# Minibinder design against a Mucilaginibacter phosphohistidine phosphatase

The target was a phosphohistidine phosphatase from Mucilaginibacter.

Target sequence: MKKLLLIRHAEALPHSEKGDYYRPLSQKGEADVKNLAQKLNANNLVPEQIICSAALRTQTTANTLATAFNINNLKATEAIYEASENTLLREINHFSNAYDFVAMVGHNPSIAYLLLNLTGKVRDVPPCTAVTVVFEDADSWQEITHESGVITWYATPS

Starting binder sequence: LKEFNLALRFKMYELVKDDPEKLRIFRQVVDADDYGVKSSDFSPEMKELMKELYEKNGLEFVEE

Predicted structure:
């Protein structure tokens, strides 16, 4: 059984002088991540590893979560930045089988479309939304494919 | 953005998902709309893409 925590980065400022890659979280975005971390801790939904896009807004989201979880297994990758849902699935297929619960922090629209493809469910994924997907019959991340997962937990900022 | 709901977003995503440059711009539009940014404040490349994608879906892009 594999468990995936899909997270869209929290609200970011609409512009940055350094470009899209460096857009920082807004004050609301920073508060939302802390609230999300509290919800995840309260529900015992602490991943073993966090994989995030290398953009500033996704790394900041992921770092705040890792700090709140008291874990240091966080990896940033450029492969998720501007990735299609197919690319995201390939990244998931390359996750280490040493971990059974992994989080991915990424971007819309690809995160929302990936969720639809994995579960067959259409769901809103506003900024700072987290969704837990369970793949009960998967013994490896390489087996994860379309319509193989079930949503077991869903939280948006209020 | 007029009628820019989840269903329309998915239809537009299908049109751009294999074009990395358009996907990059489309993601900026999705973020901006979710943050409440008015379409009159979109960059020229964001406006041009929205014009194209609305037209391809039989709709008119109207700036707010």
């Amino acid at each position: 059984m594999k468990k995936l925590l899909l997270i869209r980065h929290a609200e970011a400022l609409p512009h940055s002088e350094k470009g899209d890659y460096y857009r920082p979280l807004s004050q609301k975005g920073e508060a939302d991540v802390k609230n999300l971390a509290q919800k995840l801790n309260a529900n015992n939904l602490v991943p073993e590893q966090i994989i995030c896009s290398a953009a500033l807004r996704t790394q900041t989201t992921a770092n705040t979560l890792a700090t709140a979880f008291n874990i240091n297994n966080l990896k940033a990758t450029e492969a998720i930045y501007e990735a299609s849902e197919n690319t995201l699935l390939r990244e998931i297929n390359h996750f280490s089988n040493a971990y059974d619960f992994v989080a991915m922090v990424g971007h819309n629209p690809s995160i929302a479309y990936l969720l639809l493809n994995l579960t067959g469910k259409v769901r809103d994924v506003p900024p700072c939304t987290a969704v837990t997907v369970v793949f009960e019959d998967a013994d490896s991340w390489q087996e994860i494919t379309h319509e193989s997962g079930v949503i077991t937990w869903y939280a948006t900022p209020s | 953005l007029k009628e820019f709901n989840l269903a329309l977003r998915f239809k537009m995503y299908e049109l751009v998902k294999d074009d990395p440059e358009k996907l990059r711009i489309f993601r900026q539009v999705v973020d901006a709309d979710d943050y409440g940014v008015k379409s009159s404040d979109f960059s020229p490349e964001m406006k041009e893409l929205m014009k194209e994608l609305y037209e391809k879906n039989g709709l008119e892009f109207v700036e707010e």

All structures and binding outcomes described here were computed, and none was measured.

Round 1. The edit p.Asp31Trp, in the binder's second helix, was disfavored by the calculation relative to the template, meaning the best design so far and here the starting sequence. It replaced a small acid with a bulky aromatic group. Neither design could be placed reliably on the target, so contacts could not explain the decline. Asp31 was kept.

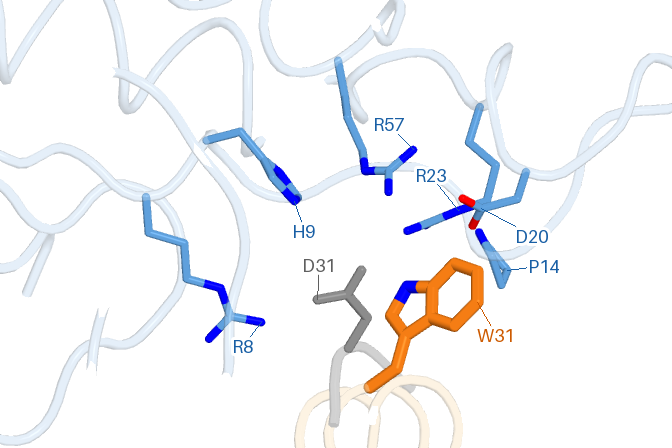
The edit p.Asp31Trp, with the old side chain in gray, the new one in orange, and target residues including Arg8, His9, Arg23 and Arg57 in blue. Throughout, dashed lines are the polar contacts of just the one model drawn; the description keeps to bonds found in a majority of the models.

Round 2. With p.Phe26Tyr, also in helix 2, the prediction was essentially unchanged. The tyrosine lay against target Pro109, whereas the template had no dependable binding geometry. Adding a hydroxyl to the aromatic ring nevertheless brought no overall advantage, and the edit was not adopted.

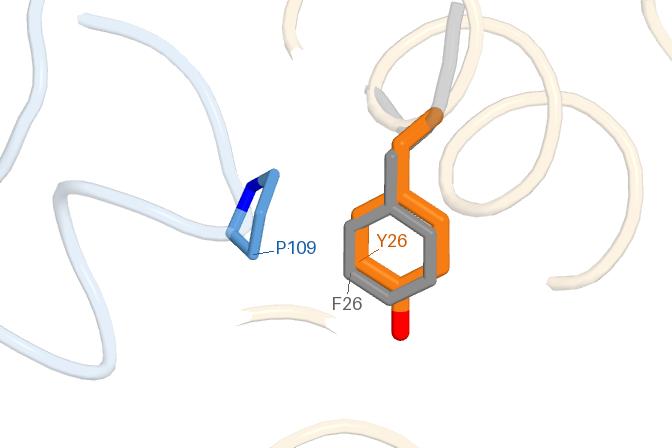
The edit p.Phe26Tyr beside target Pro109.

Round 3. The helix 2 edit p.Tyr35Ile came out about level with the template. The binder's placement was uncertain with either the aromatic tyrosine or the branched, aliphatic isoleucine, so the comparison said little about what this position needed. Tyr35 stayed.

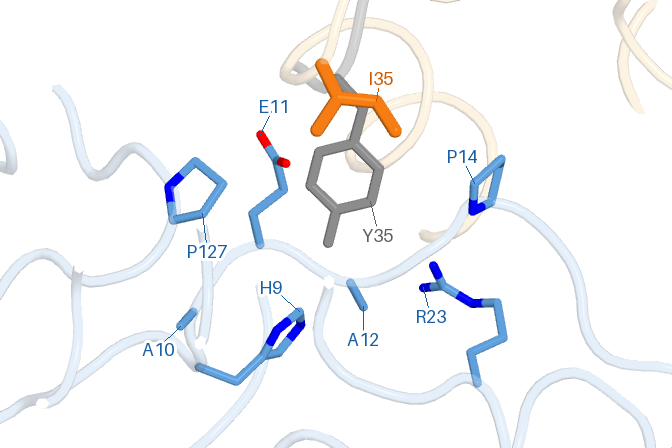
The edit p.Tyr35Ile among target residues including Glu11, Ala12, Pro14 and Pro127.

Round 4. The design carrying p.Phe26Leu was predicted to bind far more tightly. It now had a well-defined pose, with Leu26 of helix 2 resting on target Pro109. A proline ring offers a small nonpolar surface, and leucine plausibly covered it while letting the helix settle better than the larger phenylalanine or tyrosine did. This design became the template.

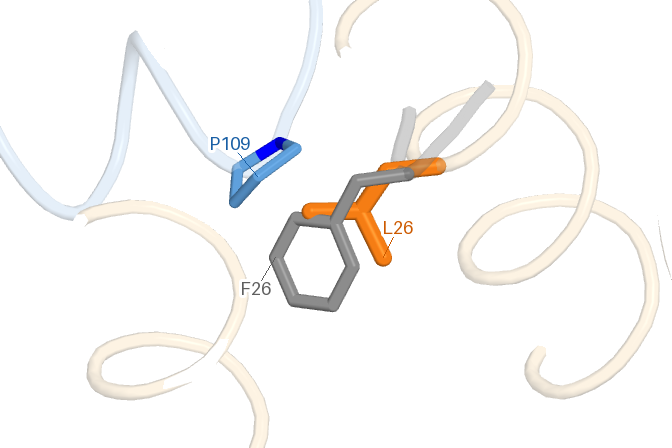
The edit p.Phe26Leu beside target Pro109.

Round 5. In helix 1, p.Phe10Leu came out far behind in the prediction. Binder Phe10 had covered target Ala112, Tyr113 and Leu116, a largely hydrophobic patch on a helix, but leucine no longer reached Leu116. Binder Pro20 and Arg24 also lost their packing against target Glu82 and Asp20, respectively. The smaller side chain probably fitted the patch less well and shifted the binder, and the edit was dropped.

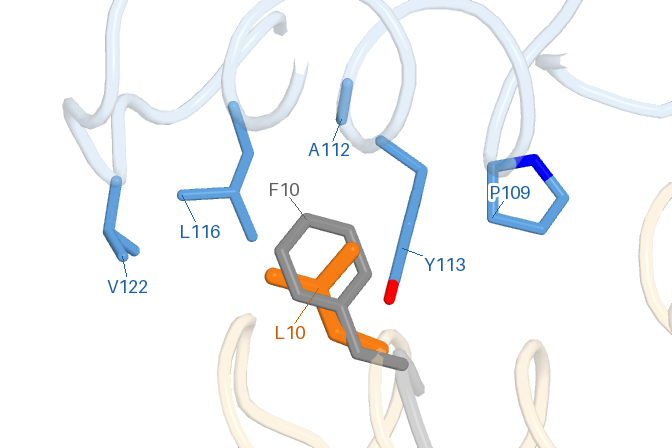
The edit p.Phe10Leu with target Pro109, Ala112, Tyr113, Leu116 and Val122.

Round 6. The calculation strongly disfavored p.Leu23Gln, in helix 2. Binder Leu23 had only grazed target Glu82, Ala83, Ser84 and Ser110, yet with glutamine the complex had no reliable arrangement. Such light contacts did not explain so large an effect, although a polar amide may have been costly in a partly buried position. The template stood.

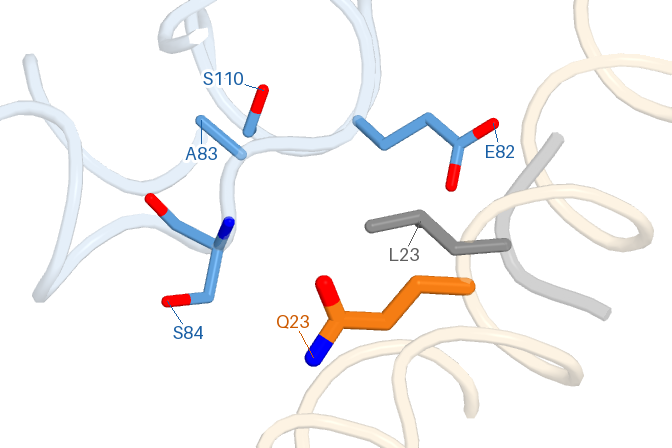
The edit p.Leu23Gln near target Glu82, Ala83, Ser84 and Ser110.

Round 7. The variant p.Phe10Met was predicted to bind much more weakly and was set aside. Methionine touched target Ala112, Tyr113 and Leu116 just as phenylalanine had, but binder Pro20, Arg24 and Asp31 lost their packing with target Glu82, Asp20 and Arg23, respectively. Reaching the whole patch was therefore insufficient. The flat, rigid ring may have held helix 1 in an orientation that neither aliphatic replacement could maintain.

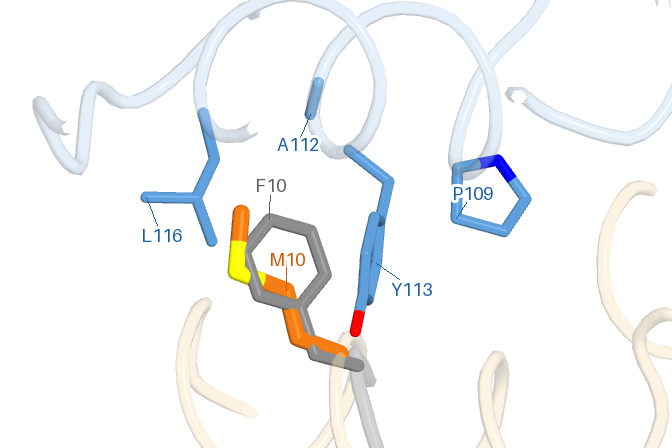
The edit p.Phe10Met with target Pro109, Ala112, Tyr113 and Leu116.

Round 8. The edit p.Leu23Phe fell far behind the template in the prediction. Leucine's glancing contact with the target's Glu82 to Ser84 loop and Ser110 gave way to an uncertain pose. Since phenylalanine is also hydrophobic, the result suggested that size or shape mattered here, perhaps because there was little room for a ring. Leu23 was retained.

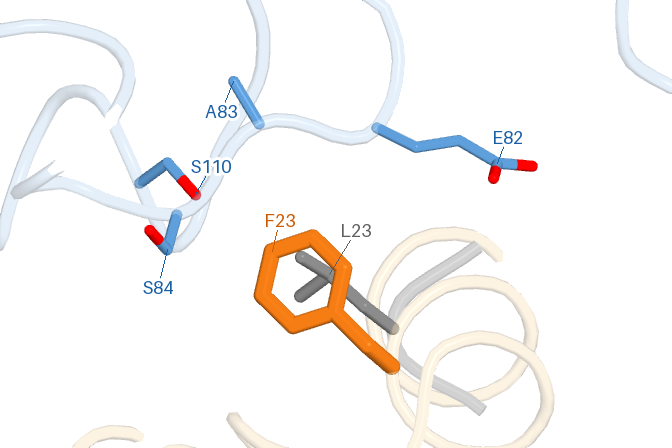
The edit p.Leu23Phe near target Glu82, Ala83, Ser84 and Ser110.

Round 9. Much weaker binding was predicted for p.Tyr13Ser, in helix 1. Binder Tyr13 had nestled among target Ser84, Glu85, Pro109, Ser110 and Tyr113, hydrogen bonding to both the backbone and the side chain of Glu85. The serine variant could not be positioned with confidence. Serine kept a hydroxyl but was presumably too short to deliver it to the same place, and it had no ring for packing. The edit was discarded.

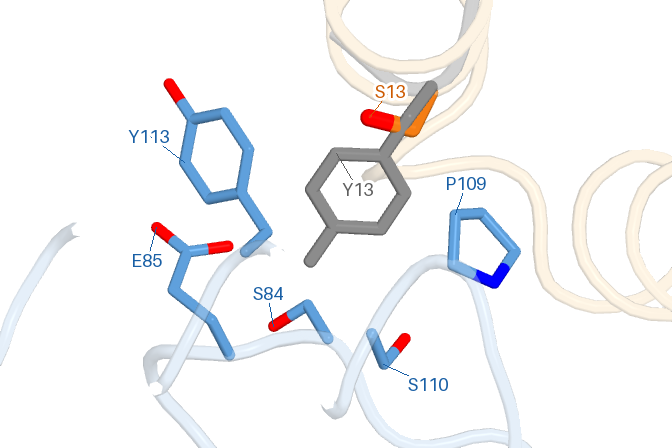
The edit p.Tyr13Ser, laid onto the template's pose, with target Ser84, Glu85, Pro109, Ser110 and Tyr113.

Round 10. The edit p.Leu23Thr was heavily disfavored by the calculation and was not kept. Where leucine had brushed target Glu82, Ala83, Ser84 and Ser110, threonine left the binder without a trustworthy placement. Threonine is shorter, more polar and branched next to the backbone, which suits a helix less well, and any of these differences could have contributed.

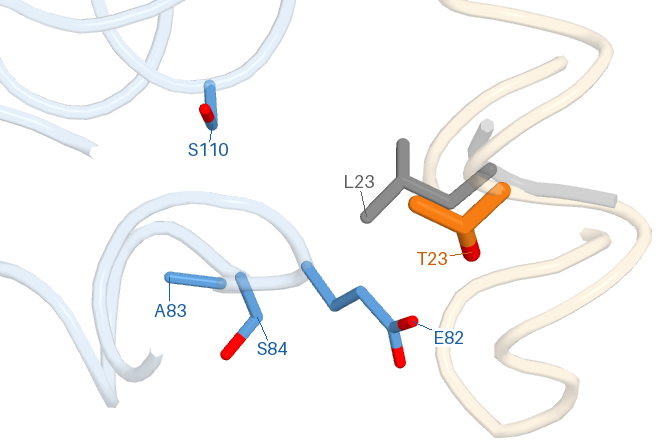
The edit p.Leu23Thr near target Glu82, Ala83, Ser84 and Ser110.

Round 11. With p.Leu23Ile, the design was predicted to bind far more weakly. Isoleucine packed against target Ser84, which leucine had only skimmed, and binder Arg27 gained a hydrogen bond to target Tyr81. However, binder Pro20 and Arg24 lost their packing with target Glu82 and Asp20. Since even an isomer could not substitute, leucine's exact shape probably helped seat this end of helix 2. Leu23 remained in the template.

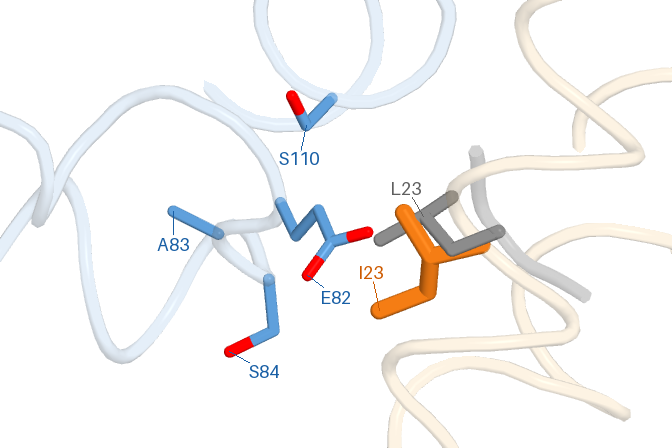
The edit p.Leu23Ile near target Glu82, Ala83, Ser84 and Ser110.

Round 12. The prediction put p.Leu6Pro, in helix 1, far behind the template. Binder Leu6 had lain along target loop residues Val122, Arg123 and Asp124, while the proline variant had no well-defined pose. Proline lacks the backbone amide hydrogen that a helix uses for hydrogen bonding, so distortion of helix 1 was a likely cause. The edit was dropped.

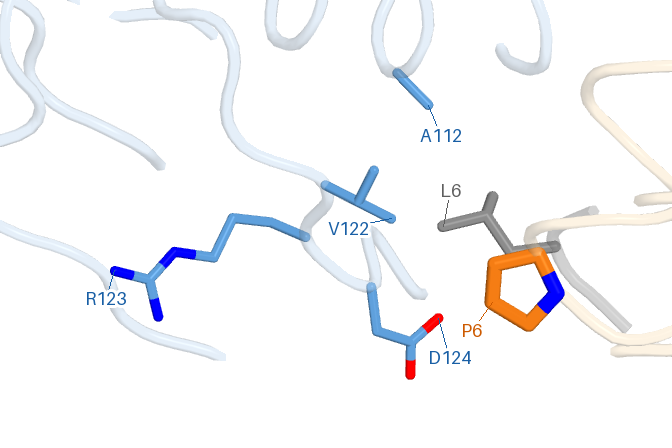
The edit p.Leu6Pro with target Ala112, Val122, Arg123 and Asp124.

Round 13. The calculation favored p.Arg27Met, in helix 2, and this design became the template. Binder Arg27 had packed against target Tyr81, His107 and Asn108 and hydrogen bonded to the Tyr81 backbone, but its positive charge sat close to target Arg57. The neutral methionine lay against target Glu82 and His107, plausibly relieving repulsion while still filling the space. Binder Leu23 and Arg24 gained packing with target Ala83 and Tyr81, and binder Gln28 gained a hydrogen bond to the backbone of target Pro14. In exchange, binder Leu6, Pro20 and Gln28 lost packing with target Val122, Glu82 and Asp20, respectively.

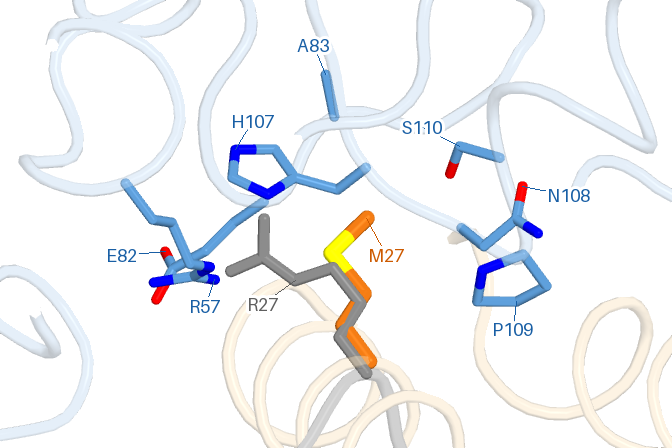
The edit p.Arg27Met among target residues including Arg57, Glu82, His107 and Asn108.

Round 14. The edit p.Leu6Gln made little difference to predicted binding. Leucine's packing against target Asp124 was replaced by a hydrogen bond to the backbone of target Arg123. Binder Tyr35 gained packing with target Leu13 and Pro14 but lost its hydrogen bond to the target Ala12 backbone, and binder Arg24 and Gln28 let go of target Asp20 and Pro14. Tolerance of glutamine supported the idea that proline had disturbed the helix itself. The template kept Leu6.

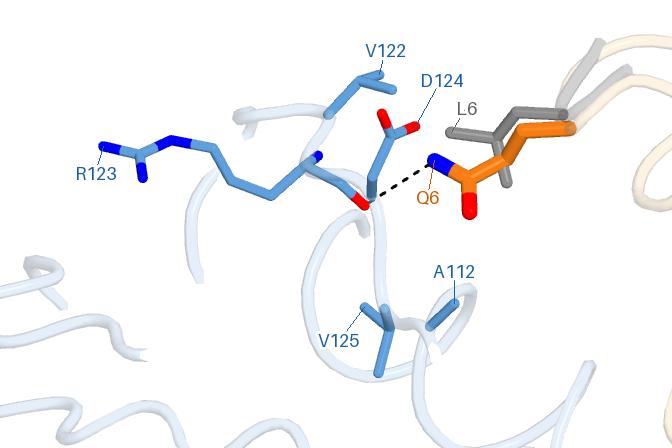
The edit p.Leu6Gln with target residues including Val122, Arg123 and Asp124.

Round 15. In helix 2, p.Gln28Gly was neither favored nor disfavored by the calculation. The hydrogen bond to the backbone of target Pro14 disappeared, and glycine made only faint contact with target Arg23, while binder Leu6 regained packing with target Val122. The lost bond was apparently worth little, or was offset by that gain. The edit was not carried forward.

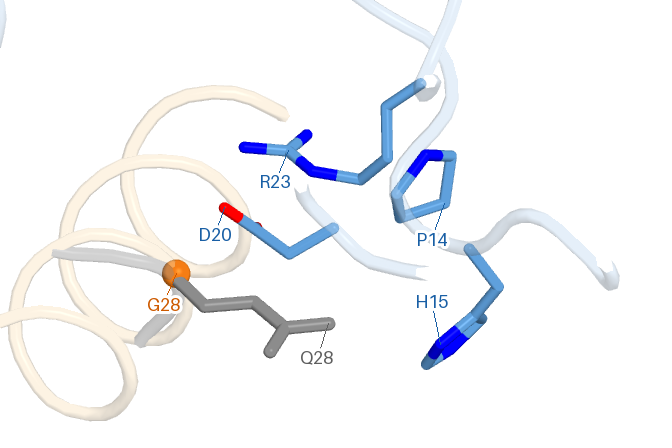
The edit p.Gln28Gly with target Pro14, His15, Asp20 and Arg23.

Round 16. The helix 2 variant p.Asp34Trp was predicted to bind much more weakly. Binder Asp34 had formed a salt bridge with target Arg8 and touched Pro127, whereas tryptophan lay on target Pro126 and Pro127 with no charge to offer. Elsewhere, binder Arg9 exchanged its closeness to target Arg8 for a salt bridge with target Asp124. Binder Leu6 and Met27 gained packing with target Val122 and Pro109, while binder Tyr13 and Leu23 lost it with target Ser84 and Ala83. The gains seemingly could not offset the missing acid or the added bulk, and Asp34 stayed.

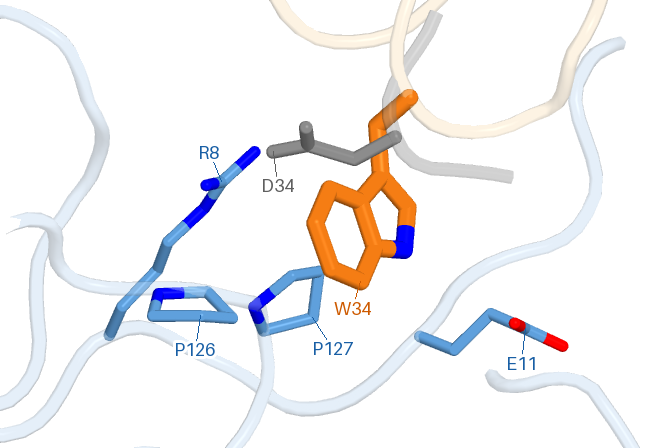
The edit p.Asp34Trp with target Arg8, Glu11, Pro126 and Pro127.

Round 17. The calculation strongly disfavored p.Phe10Lys. Lysine packed against target Tyr113 and hydrogen bonded to it through its own backbone, but gave up target Ala112 and Leu116. Binder Met27 gained contact with target Pro109, while binder Leu6 left target Asp124 and binder Lys17 lost its salt bridge with target Glu85. A flexible, charged chain was probably a poor match for a patch that seemed to prefer a ring. Phe10 was retained.

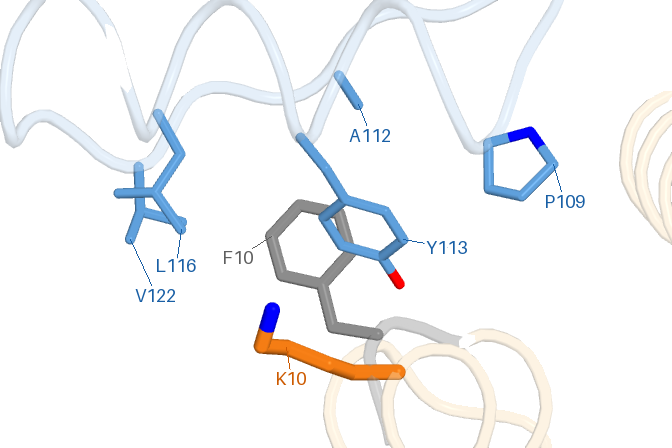
The edit p.Phe10Lys with target Pro109, Ala112, Tyr113, Leu116 and Val122.

Round 18. Predicted binding held steady with p.Glu14Asn, in helix 1. Like glutamate, asparagine both hydrogen bonded to and packed against target Tyr113. A tyrosine hydroxyl can pair with an amide or a carboxylate, so the negative charge appeared dispensable. The template was left unchanged.

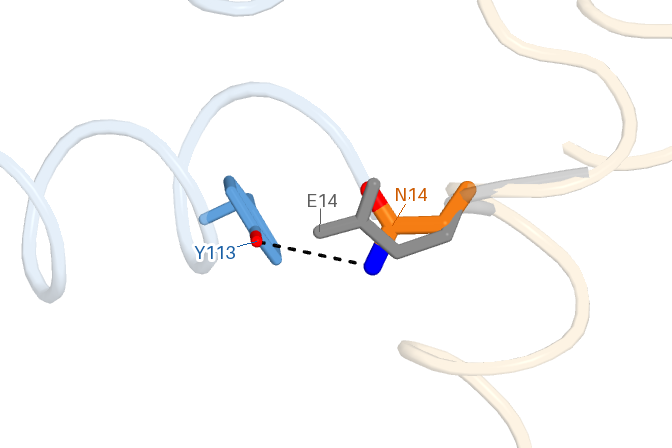
The edit p.Glu14Asn beside target Tyr113.

Round 19. The edit p.Gln28His came out roughly even with the template in the prediction. Histidine preserved the hydrogen bond to the backbone of target Pro14 and added packing against target Arg23, while the salt bridge between binder Lys17 and target Glu85 was lost. With glutamine, glycine and histidine faring alike, position 28 seemed to contribute little. The edit was not adopted.

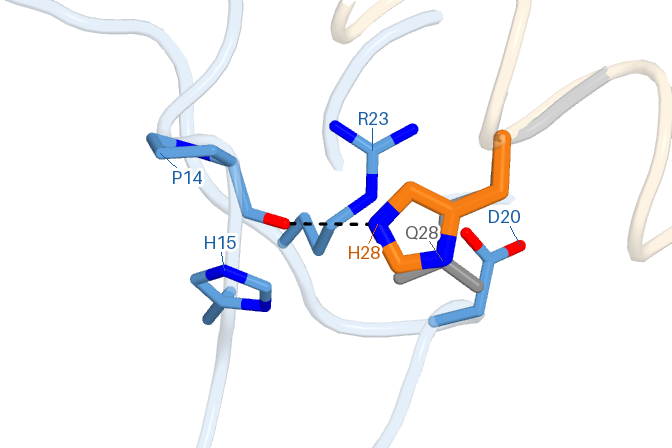
The edit p.Gln28His with target Pro14, His15, Asp20 and Arg23.

The best design overall was the template from round 13, which carried p.Phe26Leu and p.Arg27Met. It was predicted to bind far more tightly than the starting design, and its interface was modelled with confidence.

Final binder sequence: LKEFNLALRFKMYELVKDDPEKLRILMQVVDADDYGVKSSDFSPEMKELMKELYEKNGLEFVEE

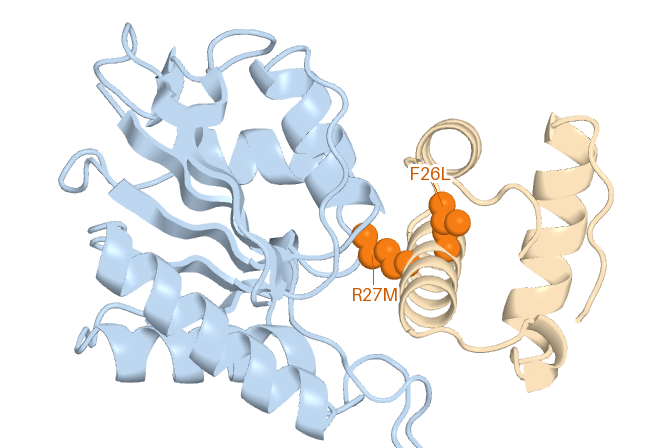
The whole final complex, with the target in pale blue, the binder in pale orange, and the side chains changed by p.Phe26Leu and p.Arg27Met as orange spheres.

The predictions favored a binder with closely fitted side chains along the target surface from Pro109 to Leu116. On helix 1, this meant Phe10 over target Ala112, Tyr113 and Leu116, and Tyr13 packing nearby while hydrogen bonding to target Glu85. On helix 2, it meant leucine rather than an aromatic residue at position 26, against target Pro109, and leucine specifically at position 23, beside target Ala83, despite its sparse contacts.

Near the target's arginines, the predictions favored neutral or acidic side chains. Binder Met27 was preferred to an arginine close to target Arg57, and binder Asp34 paired with target Arg8. In the final model, binder Asp31 formed salt bridges with target Arg8, Arg23 and Arg57 and a hydrogen bond with His9, while binder Tyr35 lay against target Glu11, Ala12 and Pro127. Positions 31 and 35 were edited only before a reliable pose existed, so their importance was less certain.

The calculation tolerated glutamine at binder position 6, asparagine at 14, and glycine or histidine at 28, without gain. The choices to avoid, on these predictions, were proline at 6, aliphatic or positively charged replacements for Phe10, a short side chain at 13, changes of shape or polarity at 23, and tryptophan in place of the acids at 31 and 34.